Mutations in a minibinder against ubiquitin carboxyl-terminal hydrolase 37-like

The target is ubiquitin carboxyl-terminal hydrolase 37-like isoform X1 from Eupercaria, possibly a single domain of it.

Target sequence: MQNTRTCKSCGAQSTRQEDFSNLSLNLAPGGSVQQMLQDYLMETELDFHCECGGNKSGQQSTFATLPKVLMLHLKRFQFTPFLQLEKLSDPIDLYRELLVTSAQADGWYSLASVISHLGSGGNEGHYVSDGMHPDTQLDDPADLWLAFNDTKVTESTGAAVCKQRQRTAYVLFYQRRVREQDYQPDTRL

Starting sequence of the 67-residue minibinder: SKEERKEELRAEMLLQLRRYRRGLKQLQEEAEEVESLEEILQIARQADALFRAFMKSYRAYQEYLNQ

Backbone model:
């Protein structure tokens, strides 16, 4: 990841490279994972004392290179001012595909696994995971997935996972596609 | 004592929160180098285990406070 800071008063820029970043995304209720990632990368304001005398800067992030697997953590759990843990159960659109832009290239990613928290809050709840069947390839017409609920393993489909986990998914894994000639991206907004 | 138990539960919760945050960073770094779906599923299970450990400690602390 590259992080760029720009002074709001004079426009001076400073760029720092990192080998990884914490990809914990704020929820966009009713929005897509693509939107949430774009919001994460967008410029945010921070306090910074510049040589010009300015005290505000913008900071934004970009991918320096594209990883083989992208792990996205969704910020569904937050502390109140009274140190109680709250769960945000807002729905998000779990799209099968994700476009990721880096400094060097764009890459398409396909959803490979979802970790979900079922239940209303931190005091009660149950955790499940869903993943593509390990013996399958991307775009397999069977769309075979496995659902893991403690020791119980059942069959599912990627389409069913994306429909059923919209309010509960909190960790997503996207795998980079390596054969683009067989790929037909979902271009929905 | 009750106060010692309260502080033990709070300390355990804070320890597990730090482990969860640190563990997620490590798993995100590991995810950059994986090549197979089996490896992705293993990382997913580890992330889930870290979160479950934190939530268990949080629940224990909150239940003690709400007696």
């Amino acid at each position: 990841m590259q992080n760029t800071r720009t002074c709001k008063s004079c426009g001076a820029q400073s760029t720092r490279q990192e080998d990884f970043s914490n990809l914990s995304l704020n929820l966009a209720p009713g929005g897509s994972v693509q939107q949430m990632l774009q919001d994460y990368l967008m410029e945010t304001e921070l306090d910074f004392h510049c040589e010009c005398g300015g005290n505000k800067s913008g900071q934004q992030s970009t991918f320096a290179t594209l990883p083989k697997v992208l792990m996205l953590h969704l910020k569904r759990f937050q502390f109140t001012p009274f140190l109680q843990l709250e769960k945000l159960s807002d729905p998000i659109d779990l799209y099968r595909e994700l476009l990721v832009t880096s400094a060097q290239a764009d890459g398409w990613y396909s959803l490979a696994s979802v970790i979900s928290h079922l239940g209303s809050g931190g005091n009660e709840g149950h955790y499940v995971s869903d993943g593509m069947h390990p013996d399958t390839q991307l775009d397999d017409p069977a769309d075979l997935w496995l659902a893991f609920n403690d020791t119980k393993v059942t069959e599912s489909t990627g389409a069913a996972v994306c429909k059923q986990r919209q309010r509960t998914a909190y960790v997503l894994f996207y795998q980079r596609r390596v054969r683009e000639q067989d790929y037909q991206p979902d271009t929905r907004l | 004592s009750k106060e010692e138990r309260k502080e033990e539960l709070r300390a355990e919760m804070l320890l597990q929160l730090r482990r969860y945050r640190r563990g997620l960073k490590q798993l995100q770094e590991e995810a950059e180098e994986v090549e197979s779906l089996e490896e992705i599923l293993q990382i997913a299970r580890q992330a889930d285990a870290l979160f479950r450990a934190f939530m268990k400690s949080y629940r224990a602390y909150q239940e003690y406070l709400n007696q």

Every structure and binding outcome described here is computed, not measured.

Trial 1 introduces F54I and Y58R into the binder's second helix. The predicted affinity falls far below that of the parent sequence, the best design at each stage. Originally both rings lie against target F79 and L85, and Y58 also touches target G122 and hydrogen-bonds to the L85 backbone. The variant cannot be placed reliably. Losing aromatic cover over a hydrophobic patch is a plausible cause, although neither mutation is isolated.

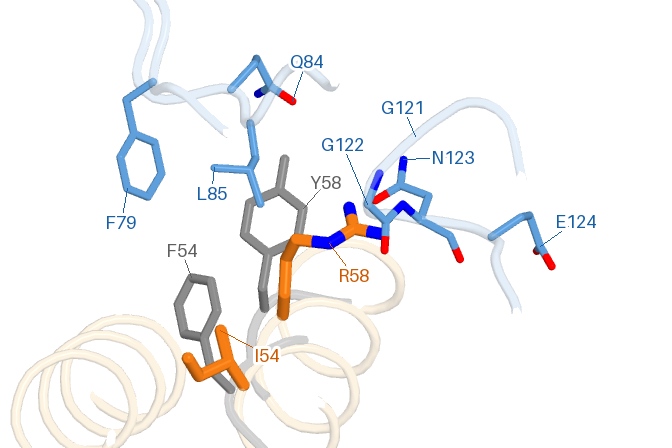
F54I and Y58R overlaid on the earlier pose near target F79 and L85, with old side chains gray, new ones orange and target residues blue. Each close-up shows one of several predicted models, with close polar atoms joined by dashes; a bond that most other predictions lack is treated as absent in the text.

Trial 2 compares Y58L with the parent sequence, and the advantage in predicted binding goes to the parent. Again, no dependable complex emerges. Leucine is hydrophobic but has neither ring nor hydroxyl, which suggests that hydrophobicity alone is insufficient beside target F79 and L85.

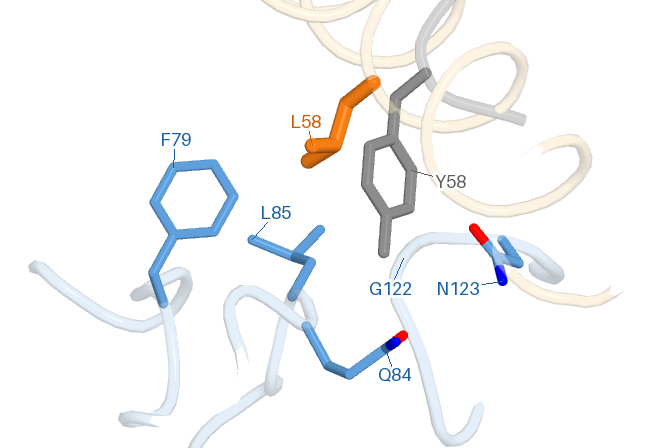
Y58L beside target F79, L85 and G122.

Trial 3 combines F51H with Y58F. Per the model, the pair probably impairs recognition of the target severely. In the parent sequence, F51 sits among the aromatic target residues F77, Y127 and Y170. The variant, whose placement is uncertain, has a more polar ring there and lacks the Y58 hydroxyl that bonds to the backbone of target L85. Either change could be responsible.

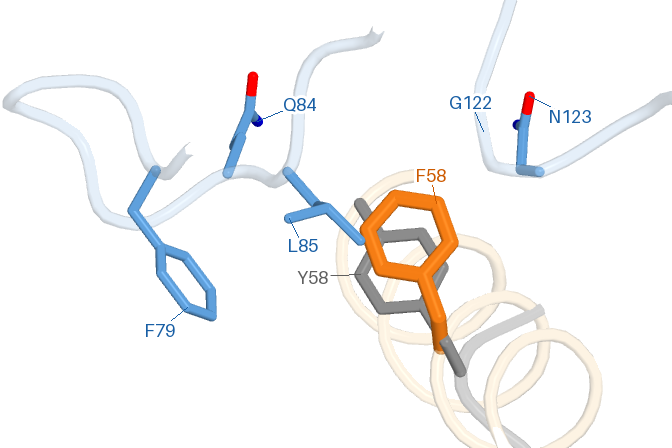
Y58F near target F79, Q84 and L85.

In trial 4, the computed affinity conferred by F51I roughly equals that of the parent sequence, which is retained. Isoleucine keeps target Y127 and Y170 but loses F77. Binder M55 picks up that ring, and binder Y20 gains a hydrogen bond to target Y170, so nearby residues may compensate.

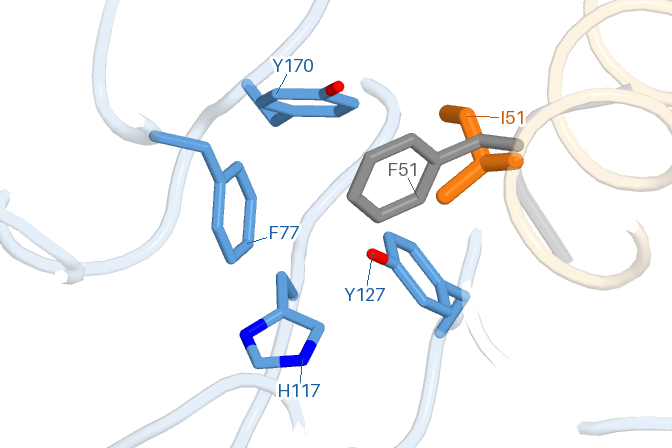
F51I among target F77, H117, Y127 and Y170.

Trial 5 sets E29D and A31M, in the first helix, against the parent sequence. Modelled binding favors the parent by a wide margin. Binder E29 originally rests on target F20, and binder A31 on target V69, but the variant has no credible pose. Methionine may be too large for the alanine site, although the shorter aspartate could also contribute.

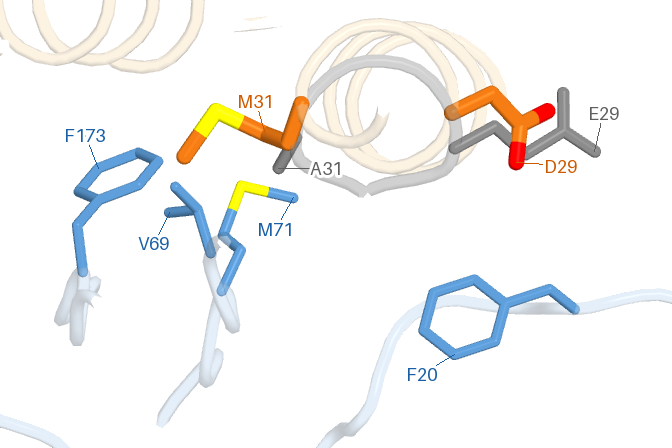
E29D and A31M with target F20, V69 and M71.

Trial 6 makes L37E, early in the second helix, and the model indicates that recognition probably suffers greatly. Leucine contacts target M132, whereas the glutamate variant cannot be positioned with confidence. Placing a charge against this nonpolar side chain is likely to be costly.

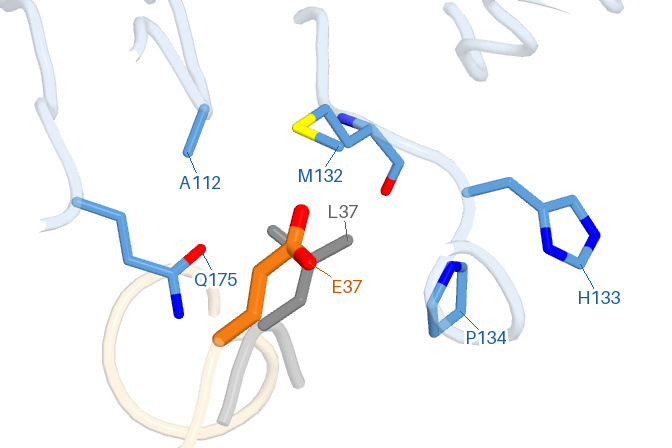
L37E overlaid on the earlier pose near target M132, H133 and P134.

In trial 7, E35D and R59N give about the same predicted affinity as the parent sequence and are not kept. In the loop between the helices, D35 preserves the salt bridge to target K68 without the packing that E35 provides. N59 gives up the arginine's hydrogen bond to the backbone of target N123 and only grazes that residue and G122. Binder Y58 also loses contact with target G122. These interactions appear dispensable.

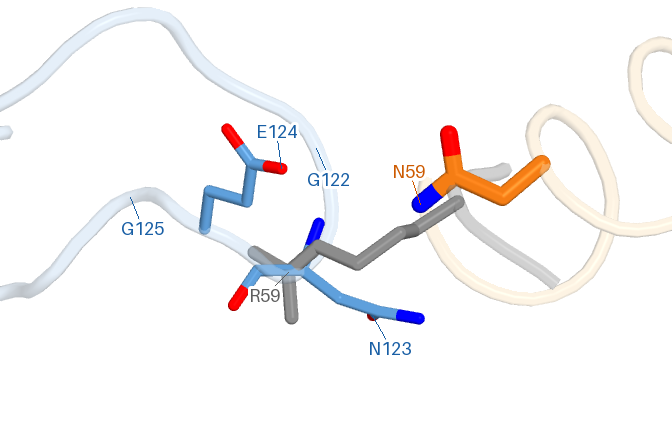
R59N beside target G122, N123 and E124.

Trial 8, L37P versus the parent sequence, is close to a tie in computed binding, so leucine stays. Proline still contacts target M132. Binder K25 and L41 gain contacts with target S21 and F148, respectively, and the binder E35 backbone bonds to target Q175. Together with L37E, this suggests that nonpolar character matters more here than exact shape.

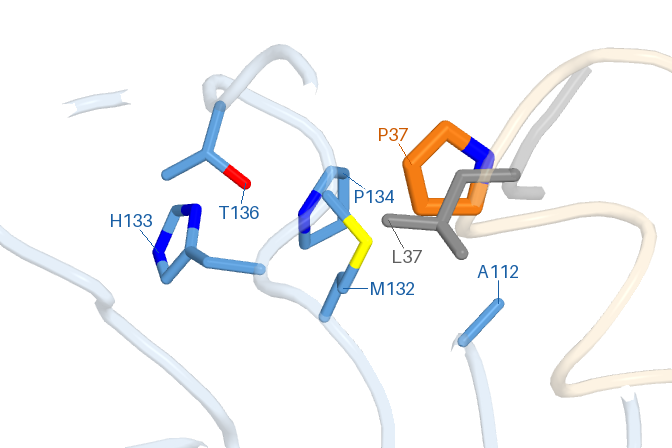
L37P near target A112, M132 and P134.

Trial 9 introduces I40F, which, per the model, probably weakens recognition sharply. I40 projects from the second helix among target V69, A112, F173 and Q175. No reliable pose is found with phenylalanine, possibly because its rigid ring overfills the space.

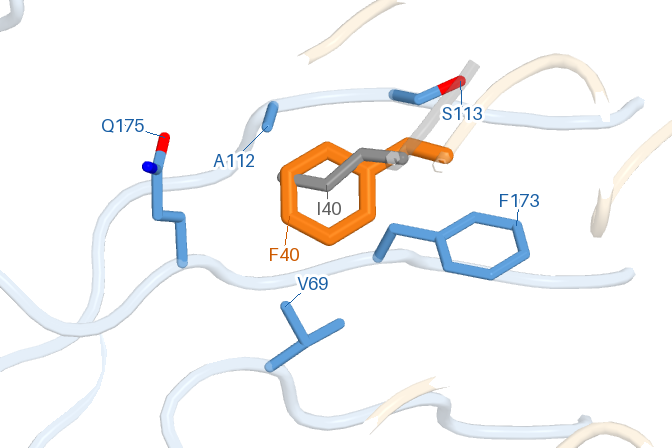
I40F among target V69, A112, F173 and Q175.

Trial 10 combines Q28T and E32A in the first helix with V34T in the loop. The predicted affinity exceeds that of the parent sequence, and all three are carried forward. Position 28 trades its packing and hydrogen bond at target M71 for contact with target F20. Position 32 moves from target P67 to F20 and forms a main-chain hydrogen bond with target K68, while position 34 stays on target V69. Smaller side chains may let the helix end settle closer, but no single mutation can be credited.

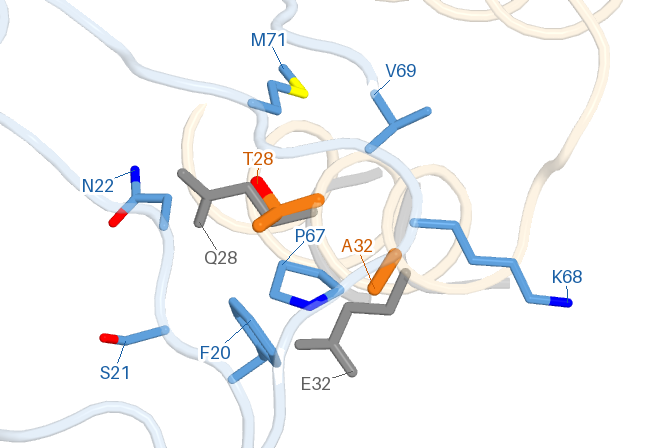
Q28T and E32A with target F20, P67, K68 and M71.

Trial 11 compares Y20A, F51Y and R52Q together with the new parent sequence, and the parent has the advantage in modelled binding. Binder Y20 only brushes target H73 and Y170 in this background, and alanine makes no lasting contact. Y51 keeps target Y170 and hydrogen-bonds to H73 but leaves F77 and Y127, while binder L24 loses its contact with that histidine. Q52 still touches target Y127 but lacks the arginine's bond to its backbone and the salt bridge to target D150. The losses seem to outweigh the new bond.

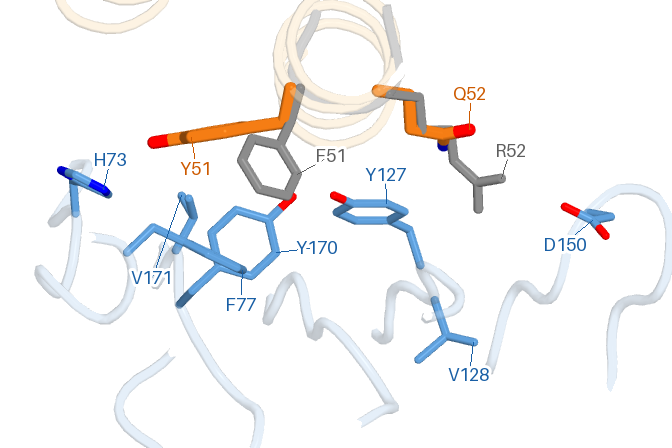
F51Y and R52Q near target H73, Y127, D150 and Y170.

Trial 12 makes Y20W, R52V and M55R. According to the model, recognition is probably much poorer. W20 lies against target H73, and V52 retains only the packing on target Y127. Position 55 exchanges its packing on target L85, G122 and Y127 for hydrogen bonds to H117, Y127 and the backbone from G122 to E124. These bonds may not repay the loss of hydrophobic contact and of the polar interactions of binder R52.

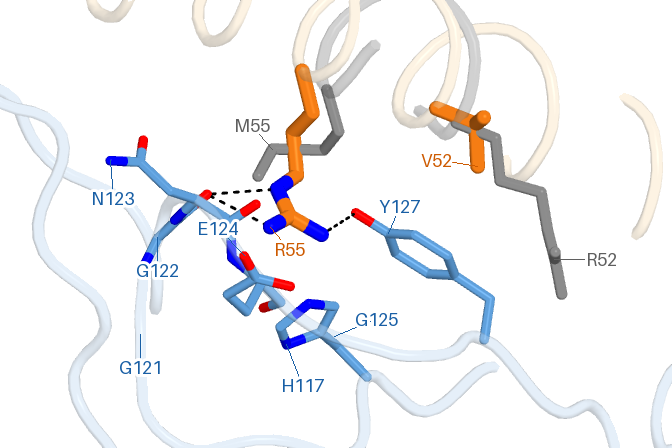
R52V and M55R beside target H117, G122, N123, E124 and Y127.

In trial 13, the expected affinity with L24F and L41Y surpasses that of the parent sequence, and both are adopted. In the first helix, F24 extends the leucine's contact with target H73 to M71 and V171. In the second, Y41 keeps target G131, P134 and F148 and adds a hydrogen bond to the M132 backbone. Binder T28 and I43 also gain contacts with target L23 and M71, respectively. Both rings appear to fill available room, although their separate contributions are unknown.

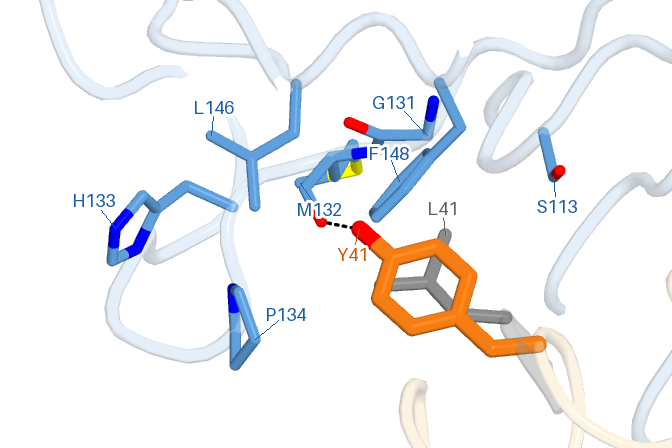
L41Y among target G131, M132, P134 and F148.

Trial 14 tests R45F with F51H against the parent sequence. Predicted binding favors the variant, which becomes the parent. Position 45 has no persistent target contact before or after. H51 keeps the packing on target F77, Y127 and Y170 and adds a hydrogen bond to Y127, while binder R59 gains a salt bridge to target E124. A ring that can hydrogen-bond plausibly suits this tyrosine-lined site. The result also points toward Y58F as the liability in trial 3, although the backgrounds differ.

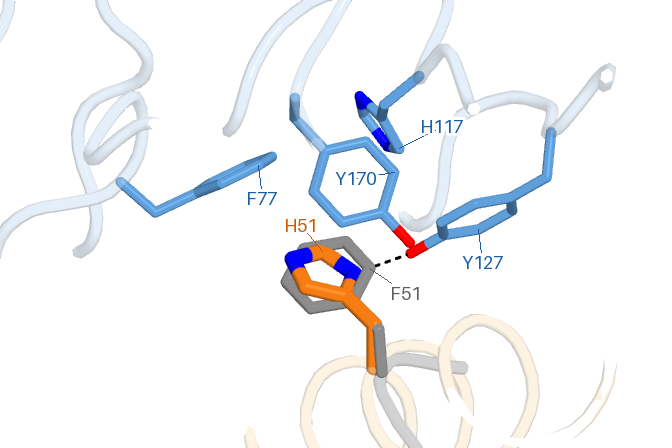
F51H among target F77, H117, Y127 and Y170.

Trial 15 introduces T28M, which the model suggests probably impairs recognition, so threonine remains. T28 now rests on target L23, and methionine additionally reaches target F20, N22 and M71. The broader contact does not explain the decline.

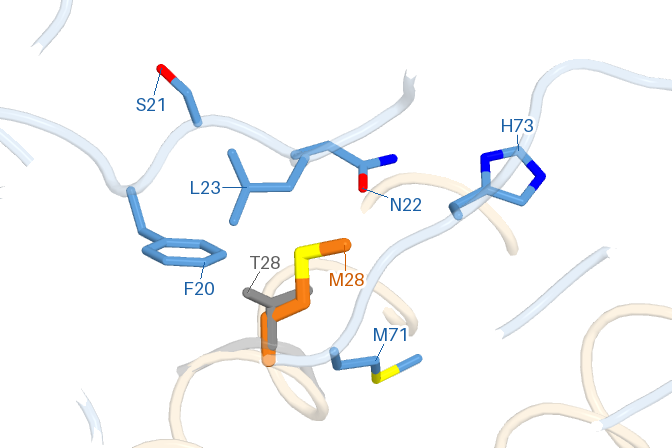
T28M near target F20, N22, L23 and M71.

In trial 16, the computed affinity conferred by D48M exceeds that of the parent sequence, and the mutation is kept. Midway along the second helix, D48 touches target Y127 and hydrogen-bonds to Y170. Methionine gives up that bond and lies across target I115, Y127 and S129, while binder Y41 loses a hydrogen bond to the backbone of target G131. A flexible nonpolar side chain probably suits this partly hydrophobic surface better than a carboxylate does.

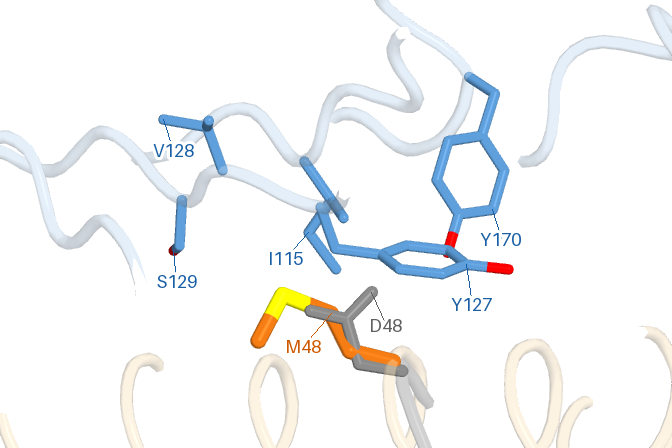
D48M beside target I115, Y127, S129 and Y170.

This variant is the best design overall and is predicted to bind far better than the starting sequence. It carries L24F, Q28T, E32A, V34T, L41Y, R45F, D48M and F51H.

Final sequence: SKEERKEELRAEMLLQLRRYRRGFKQLTEEAAETESLEEIYQIAFQAMALHRAFMKSYRAYQEYLNQ

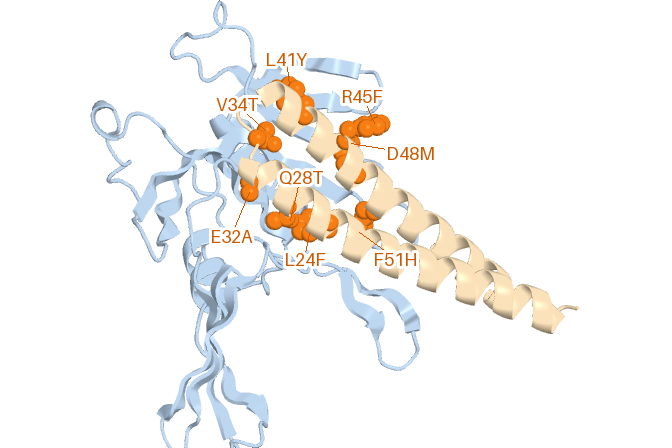
The final complex, with the target pale blue, the binder pale orange and side chains that differ from the start as orange spheres.

Against this target, the predictions favor a largely hydrophobic face on two helices, supported by well-placed hydrogen bonds. On the first helix, they favor an aromatic residue at 24 against target M71, H73 and V171, and small residues at 28, 31 and 32, where the helix end bonds to the backbone of target K68 and V69. Either acidic residue at loop position 35 pairs with target K68. The second helix does best with a nonpolar residue at 37, isoleucine at 40, tyrosine at 41 toward the backbone of target M132, and methionine at 48 and 55. Histidine at 51 suits the site between target F77, Y127 and Y170, while binder F54 and Y58 cover target F79 and L85.

The predictions disfavor glutamate at binder position 37, a bulky ring at 40, methionine at 28 and replacement of Y58. With less certainty, because the mutations occur only in combination, they also argue against enlarging A31, shrinking F54, replacing R52 or placing arginine at 55. Additional contacts or hydrogen bonds do not by themselves ensure better predicted binding.